# Reading an antibody interface with translation initiation factor IF-1

The target is translation initiation factor IF-1 from Verrucomicrobiota: MRGVTENFALDARLTAVLNNTAFRAELANGHAFTAFAGRDDEPRAAGLVPGARVRVEMSPYDMSRGRILFEEKAKT

The starting antibody Fv, numbered sequentially along each chain, is: VH: EVQLLESGPELVRLGASVKVSCKASGYTSTDNNMYWVKQSHGKSLEWIGYIDPEDGFTSYNQKFKGKATLTVDKSSSTAFMHLNSLTSEDSAVYYCARFLLDSYTNLQEDYWGQGTSVTVSS VL: DIVMTQAAPSVPVTPGESVSISCRSSKSLTTFFGLTFLYWFLQRPGQSPQLLIYRASNRYSGVPDRFSGSGSGTAFTLRISKVEAEDVGVYYCMQVLEEPLTFGGGTKLDVK

This is the structural model for those sequences.
């Protein structure tokens, strides 16, 4: 990944589990990419399944990969 | 108590369309997808796809792209599956369901509709 | 697509006996760190499917402890100890590793 000055965040859905920290994912427009979690996020990433909605950070210079942004669960 | 109530049995002609509804009642998380599953007589279950009731995002099994269209009416807590251009192969029981467990969102749901029988006649 | 195979279409059992139901996948369902993406469902006659086991070995809430799941990789087993009359139905395995989600062909528990 080149050093970028601006990344953006998008919603995506997981379509496959590759390992505990890496997944195939799709944007709403059908663009497929690899979603991944950082090492510190492994416990929260473990057990994610296809269909899970995740927010990902992506570089405009490399849309083949996105880093999953973990947030606190909304209360209801 | 959560229930998924599907619309009643359908007898439809070859080439026609049908719309199956699935109404959620009781408390349920808006983060879990609504899945649709086909069960043909004497055969196993087939995953059709899902729709996210929050924003309408859909994912389809490639086998059902062009055959099935999933929609949701959030105000009535009702999901719909539209099947077009019906053939005898579309005769089946169709379930709506919420059944995937996701440790990140802590979803702990296993709810199924009662099934909607669709019979396609000549 | 991942093919799920339940080789036995039915398994006869006498109440009080134990039984095992097998399922195989065409691709490993186990990740490098050991999580296994396999569910088991029961469909009783005239009813909708219900979840029994998730992640190969974890009982879903309310499922009696006579049901247990085991296996990893491509081979999985559902064991029912001391079968009861209410256990009659068709048992399905399902993989949740990748879309399209796929089910085995089902194994009917034929209680004598």
């Amino acid at each position: 990944m080149r050093g970028v000055t601006e990344n953006f965040a998008l919603d995506a859905r997981l379509t496959a589990v590759l390992n505990n920290t890496a997944f195939r994912a799709e944007l709403a427009n059908g663009h497929a990419f690899t979603a991944f979690a950082g090492r510190d996020d492994e416990p929260r990433a473990a057990g994610l399944v296809p269909g899970a909605r995740v927010r990902v950070e992506m570089s405009p210079y490399d849309m083949s990969r996105g880093r999953i942004l973990f947030e606190e669960k909304a209360k209801t | 108590e959560v229930q998924l109530l599907e619309s009643g049995p359908e007898l439809v002609r070859l080439g026609a369309s049908v719309k199956v509804s699935c109404k959620a009642s009781g408390y349920t998380s808006t983060d879990n997808n609504m899945y649709w599953v086909k069960q043909s007589h004497g055969k196993s279950l087939e995953w059709i796809g899902y729709i996210d009731p929050e924003d309408g995002f859909t994912s389809y099994n490639q086998k059902f792209k062009g055959k099935a269209t999933l929609t949701v009416d959030k105000s009535s807590s009702t999901a719909f599956m539209h099947l077009n251009s019906l053939t005898s192969e579309d005769s089946a029981v169709y379930y709506c369901a919420r059944f995937l467990l996701d440790s990140y969102t802590n979803l702990q749901e296993d709810y199924w509709g009662q099934g909607t029988s669709v019979t396609v006649s000549s | 697509d991942i093919v799920m195979t339940q080789a036995a279409p039915s398994v006869p059992v006498t109440p009080g006996e134990s039984v095992s139901i097998s399922c195989r996948s065409s691709k490993s369902l186990t990740t490098f760190f050991g999580l296994t993406f396999l569910y088991w469902f029961l469909q009783r006659p005239g009813q909708s499917p219900q979840l029994l086991i998730y992640r190969a070995s974890n009982r879903y809430s309310g499922v009696p402890d006579r049901f247990s799941g085991s296996g990893s990789g491509t081979a999985f087993t559902l064991r029912i100890s001391k079968v009861e009359a209410e256990d009659v139905g068709v048992y399905y395995c399902m993989q949740v590793l990748e879309e399209p989600l796929t089910f085995g062909g089902g194994t009917k528990l034929d209680v004598k």

Every structure and outcome here comes from computational prediction, and none has been measured in the laboratory.

## 1. Heavy-chain Tyr27 to Ser and Asp52 to Leu

Tyr27 makes no lasting target contact, while Asp52 forms salt bridges with target Arg13 and Arg53. This candidate is predicted to weaken binding, so the starting design remains the parent sequence. Leu52 rests against Arg53 but cannot pair with its charge, and Ser27 makes no lasting contact. The lost salt bridges are the likely cost.

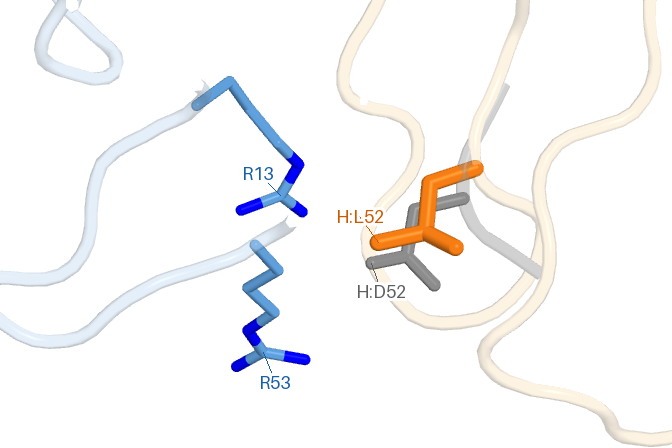
Heavy-chain Asp52 to Leu beside target Arg13 and Arg53, with the old side chain gray, the new one orange and target residues blue. Throughout, dashed lines are the polar contacts of just the one model drawn; the description keeps to bonds found in a majority of the models.

## 2. Heavy-chain Asn106 to Leu, light-chain Glu99 to Lys

Asn106 has no stable target partner. Glu99 lies against target Thr15 and Pro50, sharing a backbone hydrogen bond with Thr15. The pair is predicted to be strongly deleterious and is dropped. The antibody can no longer be placed reliably, so contacts offer no explanation, though charge reversal may be unfavorable on a surface bearing arginines.

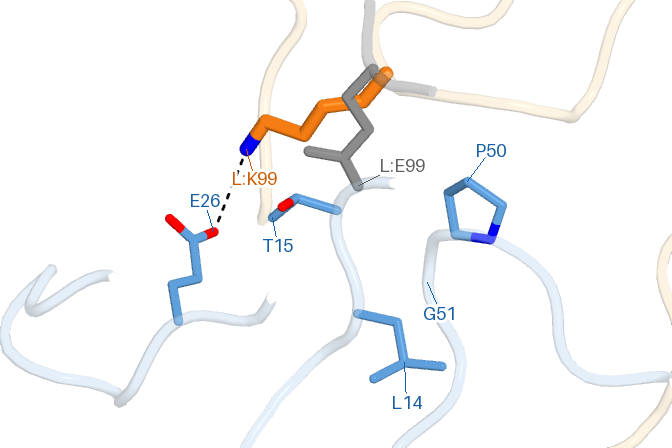
Light-chain Glu99 to Lys near target Thr15 and Pro50.

## 3. Heavy-chain Phe57 to Val, light-chain Phe33 to Tyr

Phe57 touches target Arg13 and Ala28, and Phe33 touches target Asn20. The substitutions are predicted to be neutral, and the parent sequence stays. Val57 gives up Ala28 but keeps Arg13, while Tyr33 still meets Asn20. The surviving contacts apparently suffice.

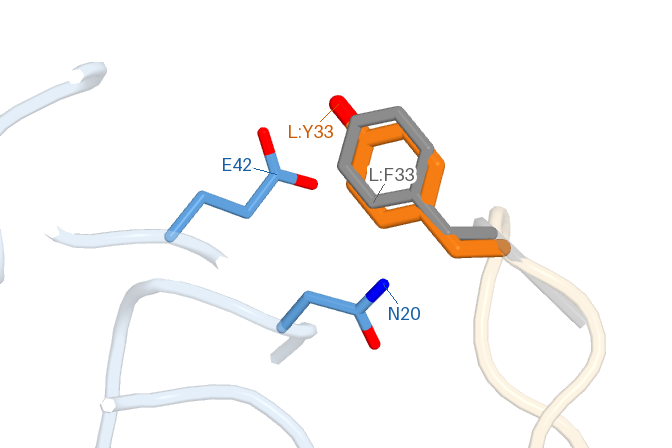
Light-chain Phe33 to Tyr with target Asn20 and Glu42.

## 4. Light-chain Phe37 to Tyr and Leu97 to Trp

Phe37 sits against target Val17, Gly47 and Val49. Leu97 also touches Val17, and their backbones hydrogen-bond. This candidate is predicted to strengthen binding and becomes the parent sequence. Tyr37 keeps the ring contacts and adds a hydrogen bond to the Gly47 backbone. Trp97 adds one to the Val17 backbone and reaches target Leu18. Both combine a ring with a polar group, which plausibly suits a hydrophobic patch edged by exposed backbone.

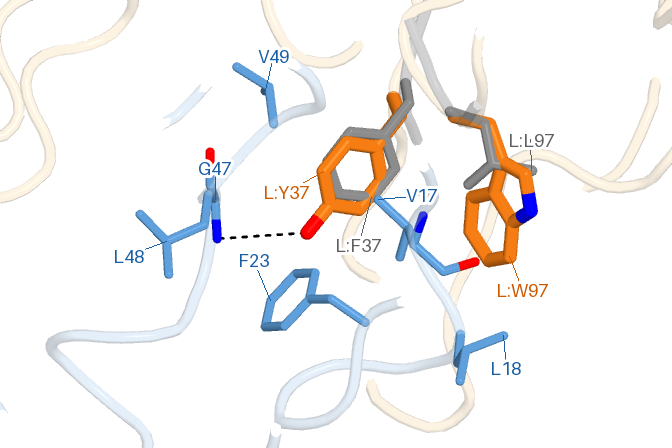
Light-chain Phe37 to Tyr and Leu97 to Trp against target Val17, Leu18, Gly47 and Val49.

## 5. Light-chain Thr31 to Leu and Glu98 to Phe

Thr31 contacts target Asn19 and hydrogen-bonds to target Asn20, while Glu98 touches target Ala16. Binding is predicted to weaken sharply, and neither substitution is kept. No dependable binding arrangement emerges. Larger nonpolar side chains may fit these sites poorly, but their effects cannot be separated.

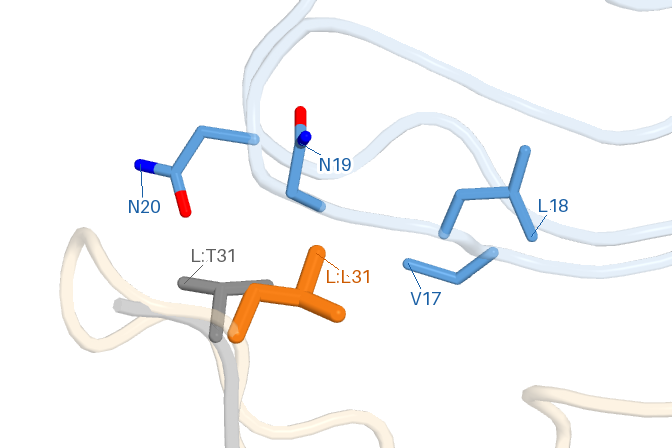
Light-chain Thr31 to Leu, overlaid on the parent's pose, near target Asn19 and Asn20.

## 6. Heavy-chain Leu100 to Pro, light-chain Leu35 to Met

In this parent, Leu100 has no persistent target contact, and Leu35 touches target Ala46. The candidate is predicted to be harmful and is set aside. Met35 keeps Ala46 and adds target Gly47, while Pro100 gains nothing, so the contacts do not explain the result. Proline might distort the CDR-H3 loop.

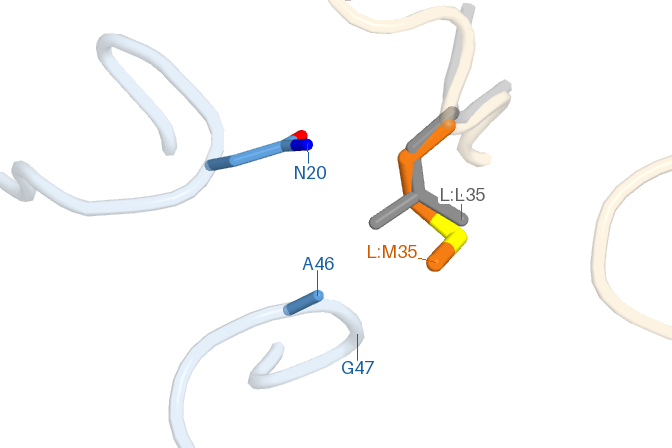
Light-chain Leu35 to Met near target Asn20, Ala46 and Gly47.

## 7. Heavy-chain Tyr104 to Arg, light-chain Tyr37 to Phe

Tyr104 here leans on target Lys73, and Tyr37 hydrogen-bonds to the target Gly47 backbone. The predicted effect is neutral, leaving the parent sequence unchanged. Arg104 approaches the like charge of target Arg53, and Phe37 loses the hydrogen bond but retains its ring contacts. The hydroxyl therefore seems dispensable, at least with light-chain Trp97 present.

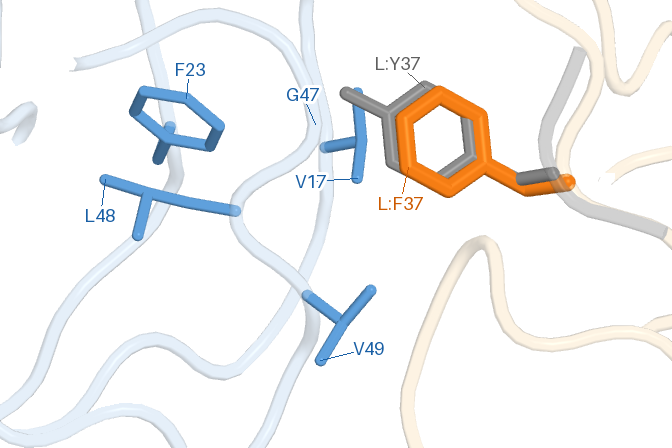
Light-chain Tyr37 to Phe with target Val17, Gly47 and Val49.

## 8. Heavy-chain Asp55 to Tyr, light-chain Leu101 to Tyr

Asp55 pairs with target Arg13 and Arg53, while Leu101 grazes target Pro50. These substitutions are predicted to be very harmful and are discarded. The modelled complex is too uncertain to read. Lost charge pairing or crowding by either new ring could contribute.

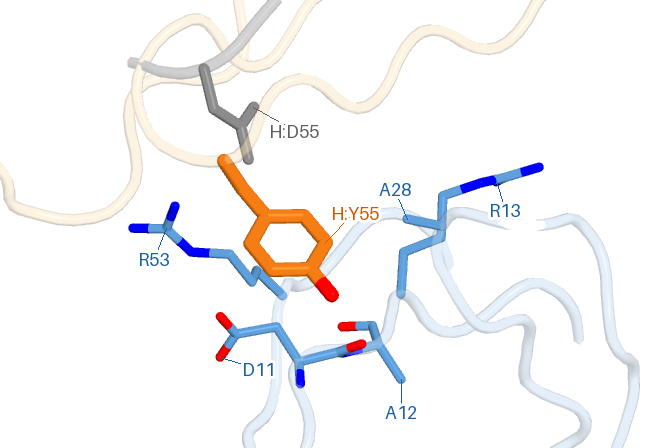
Heavy-chain Asp55 to Tyr near target Arg13 and Arg53.

## 9. Heavy-chain Asn106 to Gly, light-chain Trp97 to Met

Asn106 lacks a regular target contact, whereas Trp97 covers target Val17 and Leu18. The change is predicted to be harmless but is not adopted. Met97 keeps the contact and backbone pairing with Val17, losing Leu18 and the side-chain hydrogen bond. Light-chain Tyr37 also lets go of target Gly47. A hydrophobic residue that preserves backbone pairing may be enough at position 97.

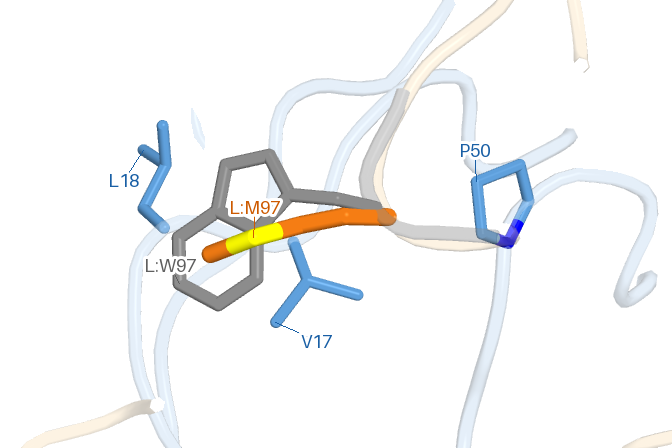
Light-chain Trp97 to Met beside target Val17, Leu18 and Pro50.

## 10. Heavy-chain Phe57 to Tyr and Asp102 to Gln

Phe57 rests on target Arg13, and Asp102 has no settled target partner. The combination is predicted to be beneficial, and both substitutions enter the parent sequence. Tyr57 stays on Arg13, while Gln102 brushes target Leu48, Gly51, Ala52 and Arg53. Elsewhere, heavy-chain Tyr104 meets target Arg44, and light-chain Arg55 hydrogen-bonds to the target Gly47 backbone. The loops may settle more closely, though neither substitution can take sole credit.

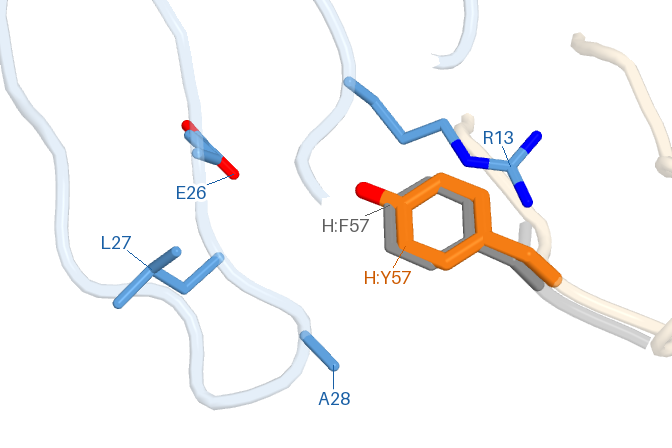
Heavy-chain Phe57 to Tyr with target Arg13, Glu26 and Ala28.

## 11. Heavy-chain Gln102 to Arg, light-chain Trp97 to Leu

Gln102 skims the surface around target Ala52, and Trp97 holds target Val17. Predicted binding is essentially unchanged, so the parent sequence stands. Arg102 pairs backbones with target Arg53 despite their like charges, and heavy-chain Glu54 gains a salt bridge to Arg53. Leu97 keeps its backbone pairing but lacks the side-chain hydrogen bond. Gains and losses may cancel.

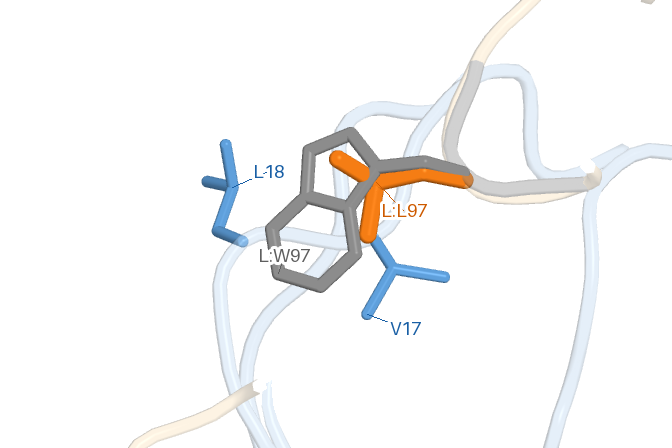
Light-chain Trp97 to Leu beside target Val17 and Leu18.

## 12. Heavy-chain Tyr35 to Trp and Asp55 to Glu

Tyr35 lightly contacts target Pro50 and Gly51, while Asp55 bridges target Arg13 and Arg53. This candidate is predicted to be deleterious and is dropped. Trp35 adds no contact. Glu55 keeps the salt bridges but nears target Asp11, and light-chain Arg55 loses target Gly47. Repulsion from the longer acid's new neighbor is one possible cause, and the larger ring is another.

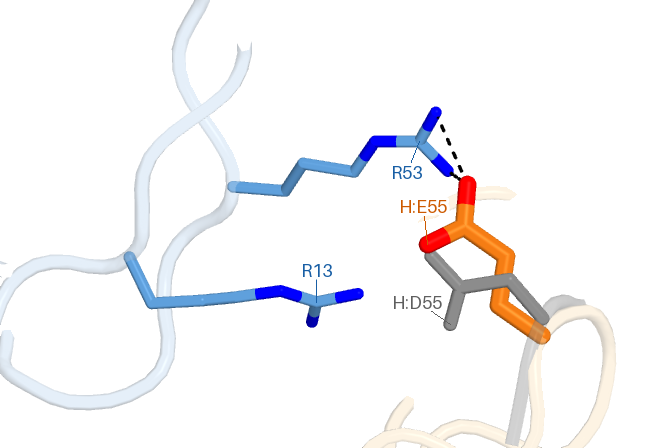
Heavy-chain Asp55 to Glu with target Arg13 and Arg53.

## 13. Heavy-chain Tyr104 to Glu, light-chain Glu99 to Ala

Tyr104 lies against target Arg44 and Phe70, and Glu99 against target Thr15 and Pro50. The pair is predicted to weaken binding and is not retained. Glu104 keeps Phe70 and forms a salt bridge with Arg44. Ala99 preserves the backbone hydrogen bond but loses the side-chain contacts, which may outweigh the new charge pair.

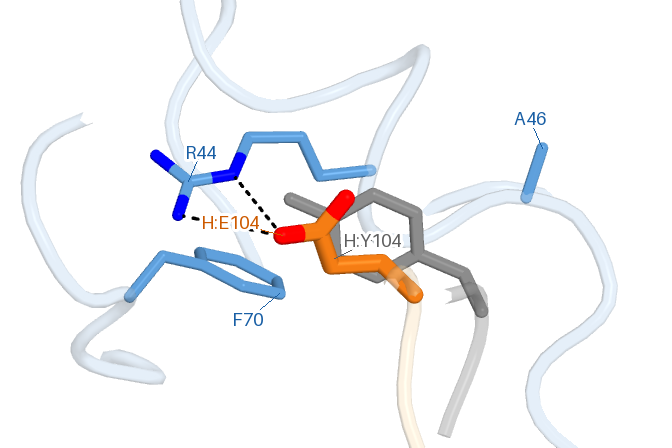
Heavy-chain Tyr104 to Glu near target Arg44 and Phe70.

## 14. Heavy-chain Tyr50 to His and Asp52 to Ser

Tyr50 covers target Gly51, and Asp52 pairs with target Arg13 and Arg53. A large loss of binding is predicted, so the parent sequence is kept. His50 and Ser52 make only glancing contacts, and heavy-chain Asp55 also loses Arg13. That arginine turns to heavy-chain Ser59 and light-chain Glu99, which apparently cannot make up for the disruption.

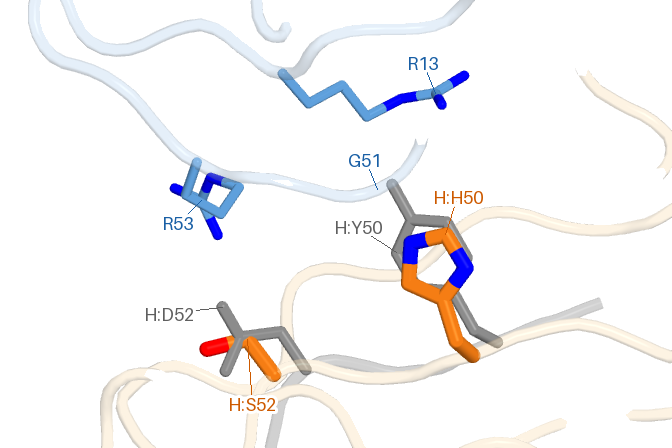
Heavy-chain Tyr50 to His and Asp52 to Ser with target Arg13, Gly51 and Arg53.

## 15. Heavy-chain Asp55 to Gly and Tyr57 to Phe

Asp55 forms salt bridges with target Arg13 and Arg53, and Tyr57 touches Arg13. The candidate is predicted to be neutral and is not carried forward. Gly55 forms no salt bridges, and heavy-chain Asp52 loses Arg13. However, Phe57 spreads across target Asp11, Ala12, Arg13, Ala28 and Arg53, while heavy-chain Tyr50 and Ser59 hydrogen-bond to Arg13. Glycine may open room for this compensating arrangement.

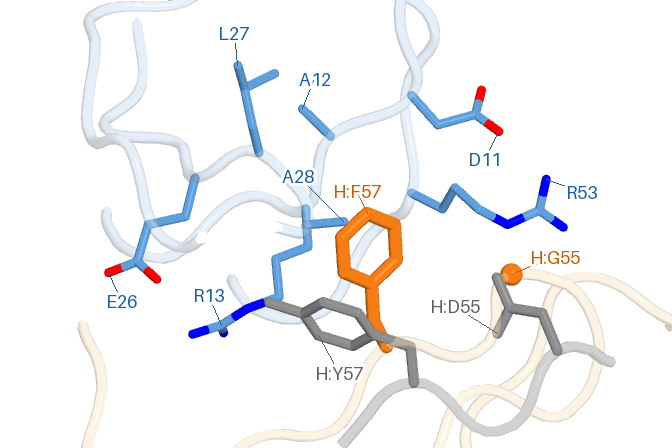
Heavy-chain Asp55 to Gly and Tyr57 to Phe among target Asp11, Arg13, Ala28 and Arg53.

## 16. Heavy-chain Tyr57 to Asp, light-chain Phe32 to Tyr

Tyr57 lies on target Arg13, while Phe32 just reaches target Asn20. The substitutions are predicted to be strongly deleterious and are rejected. Asp57 pairs with target Arg13 and Arg53, but heavy-chain Asp52 and Asp55 both lose Arg13. Tyr32 has no lasting contact. The extra acid probably competes with existing partners while removing useful nonpolar surface.

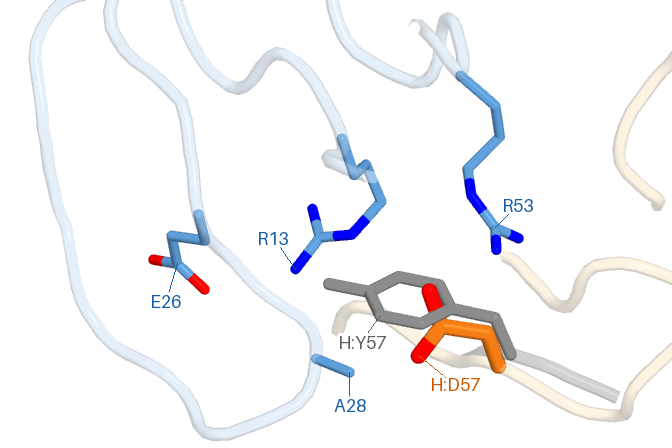
Heavy-chain Tyr57 to Asp near target Arg13, Glu26 and Arg53.

## 17. Heavy-chain Tyr104 to Thr, light-chain Phe33 to Asp

Tyr104 contacts target Arg44 and Phe70, and Phe33 contacts target Asn20. This pair is predicted to be helpful and is kept. Thr104 only grazes target Arg44 and Ala46, while Asp33 stays against Asn20. Heavy-chain Gln102 settles onto target Ala52, although light-chain Thr31 loses its hydrogen bond to Asn20. These contacts do not clearly explain the gain, but smaller polar residues may ease the fit.

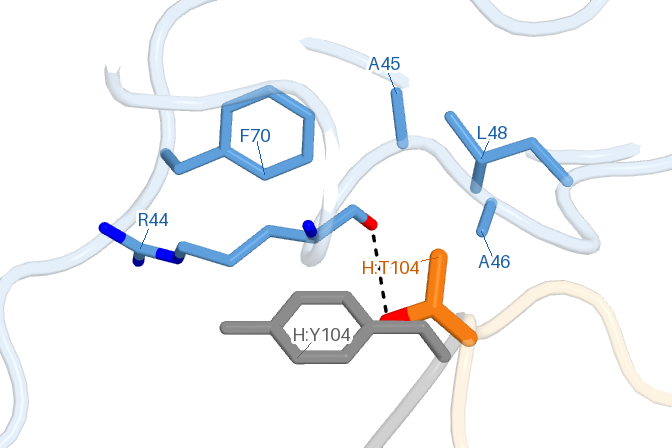
Heavy-chain Tyr104 to Thr with target Arg44, Ala46 and Phe70.

## The resulting design and the target's preferences

Candidate 17 is the best overall: VH: EVQLLESGPELVRLGASVKVSCKASGYTSTDNNMYWVKQSHGKSLEWIGYIDPEDGYTSYNQKFKGKATLTVDKSSSTAFMHLNSLTSEDSAVYYCARFLLQSTTNLQEDYWGQGTSVTVSS VL: DIVMTQAAPSVPVTPGESVSISCRSSKSLTTFDGLTYLYWFLQRPGQSPQLLIYRASNRYSGVPDRFSGSGSGTAFTLRISKVEAEDVGVYYCMQVWEEPLTFGGGTKLDVK

It carries heavy-chain Tyr57, Gln102 and Thr104 with light-chain Asp33, Tyr37 and Trp97. Its interface is modelled with confidence, and its predicted binding is much stronger than that of the starting design.

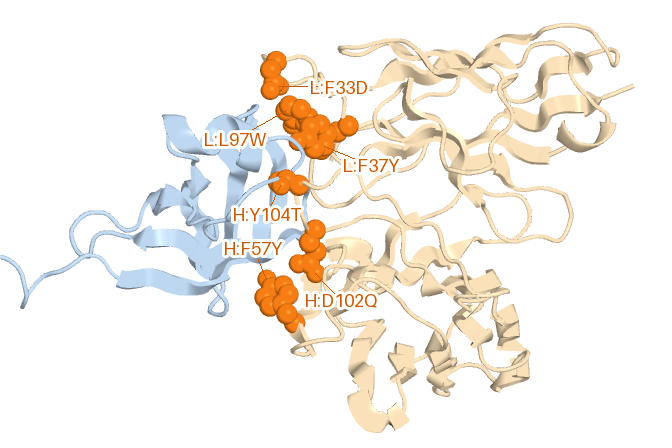
The whole final complex, with the target pale blue, the binder pale orange and side chains that differ from the start as orange spheres.

Because substitutions come in pairs, preferences at single positions remain inferences. Around target Arg13 and Arg53, the predictions favor heavy-chain Asp52 and an uncharged side chain at heavy-chain position 57, where Tyr, Phe and Val all serve. Heavy-chain Asp55 fits too, though Gly is tolerated alongside Phe57. Nearby, heavy-chain Tyr50 covers target Gly51, and heavy-chain Gln102 hydrogen-bonds to the Arg53 backbone.

Around target Val17, Gly47 and Val49, the predictions favor an aromatic residue at light-chain position 37 and a hydrophobic one at 97. Tyr and Trp help as a pair, although neither appears essential. Light-chain Glu99 is worth preserving against target Thr15 and Pro50, and small polar residues suit heavy-chain 104 and light-chain 33 in combination.

The predictions disfavor candidates that replace heavy-chain Asp52, add an acid at heavy-chain 57, enlarge heavy-chain 55 or put proline at heavy-chain 100. The same holds for those that shorten light-chain Glu99, reverse its charge, or put bulkier residues at light-chain 31, 98 or 101. A new salt bridge should be weighed against the contacts it displaces.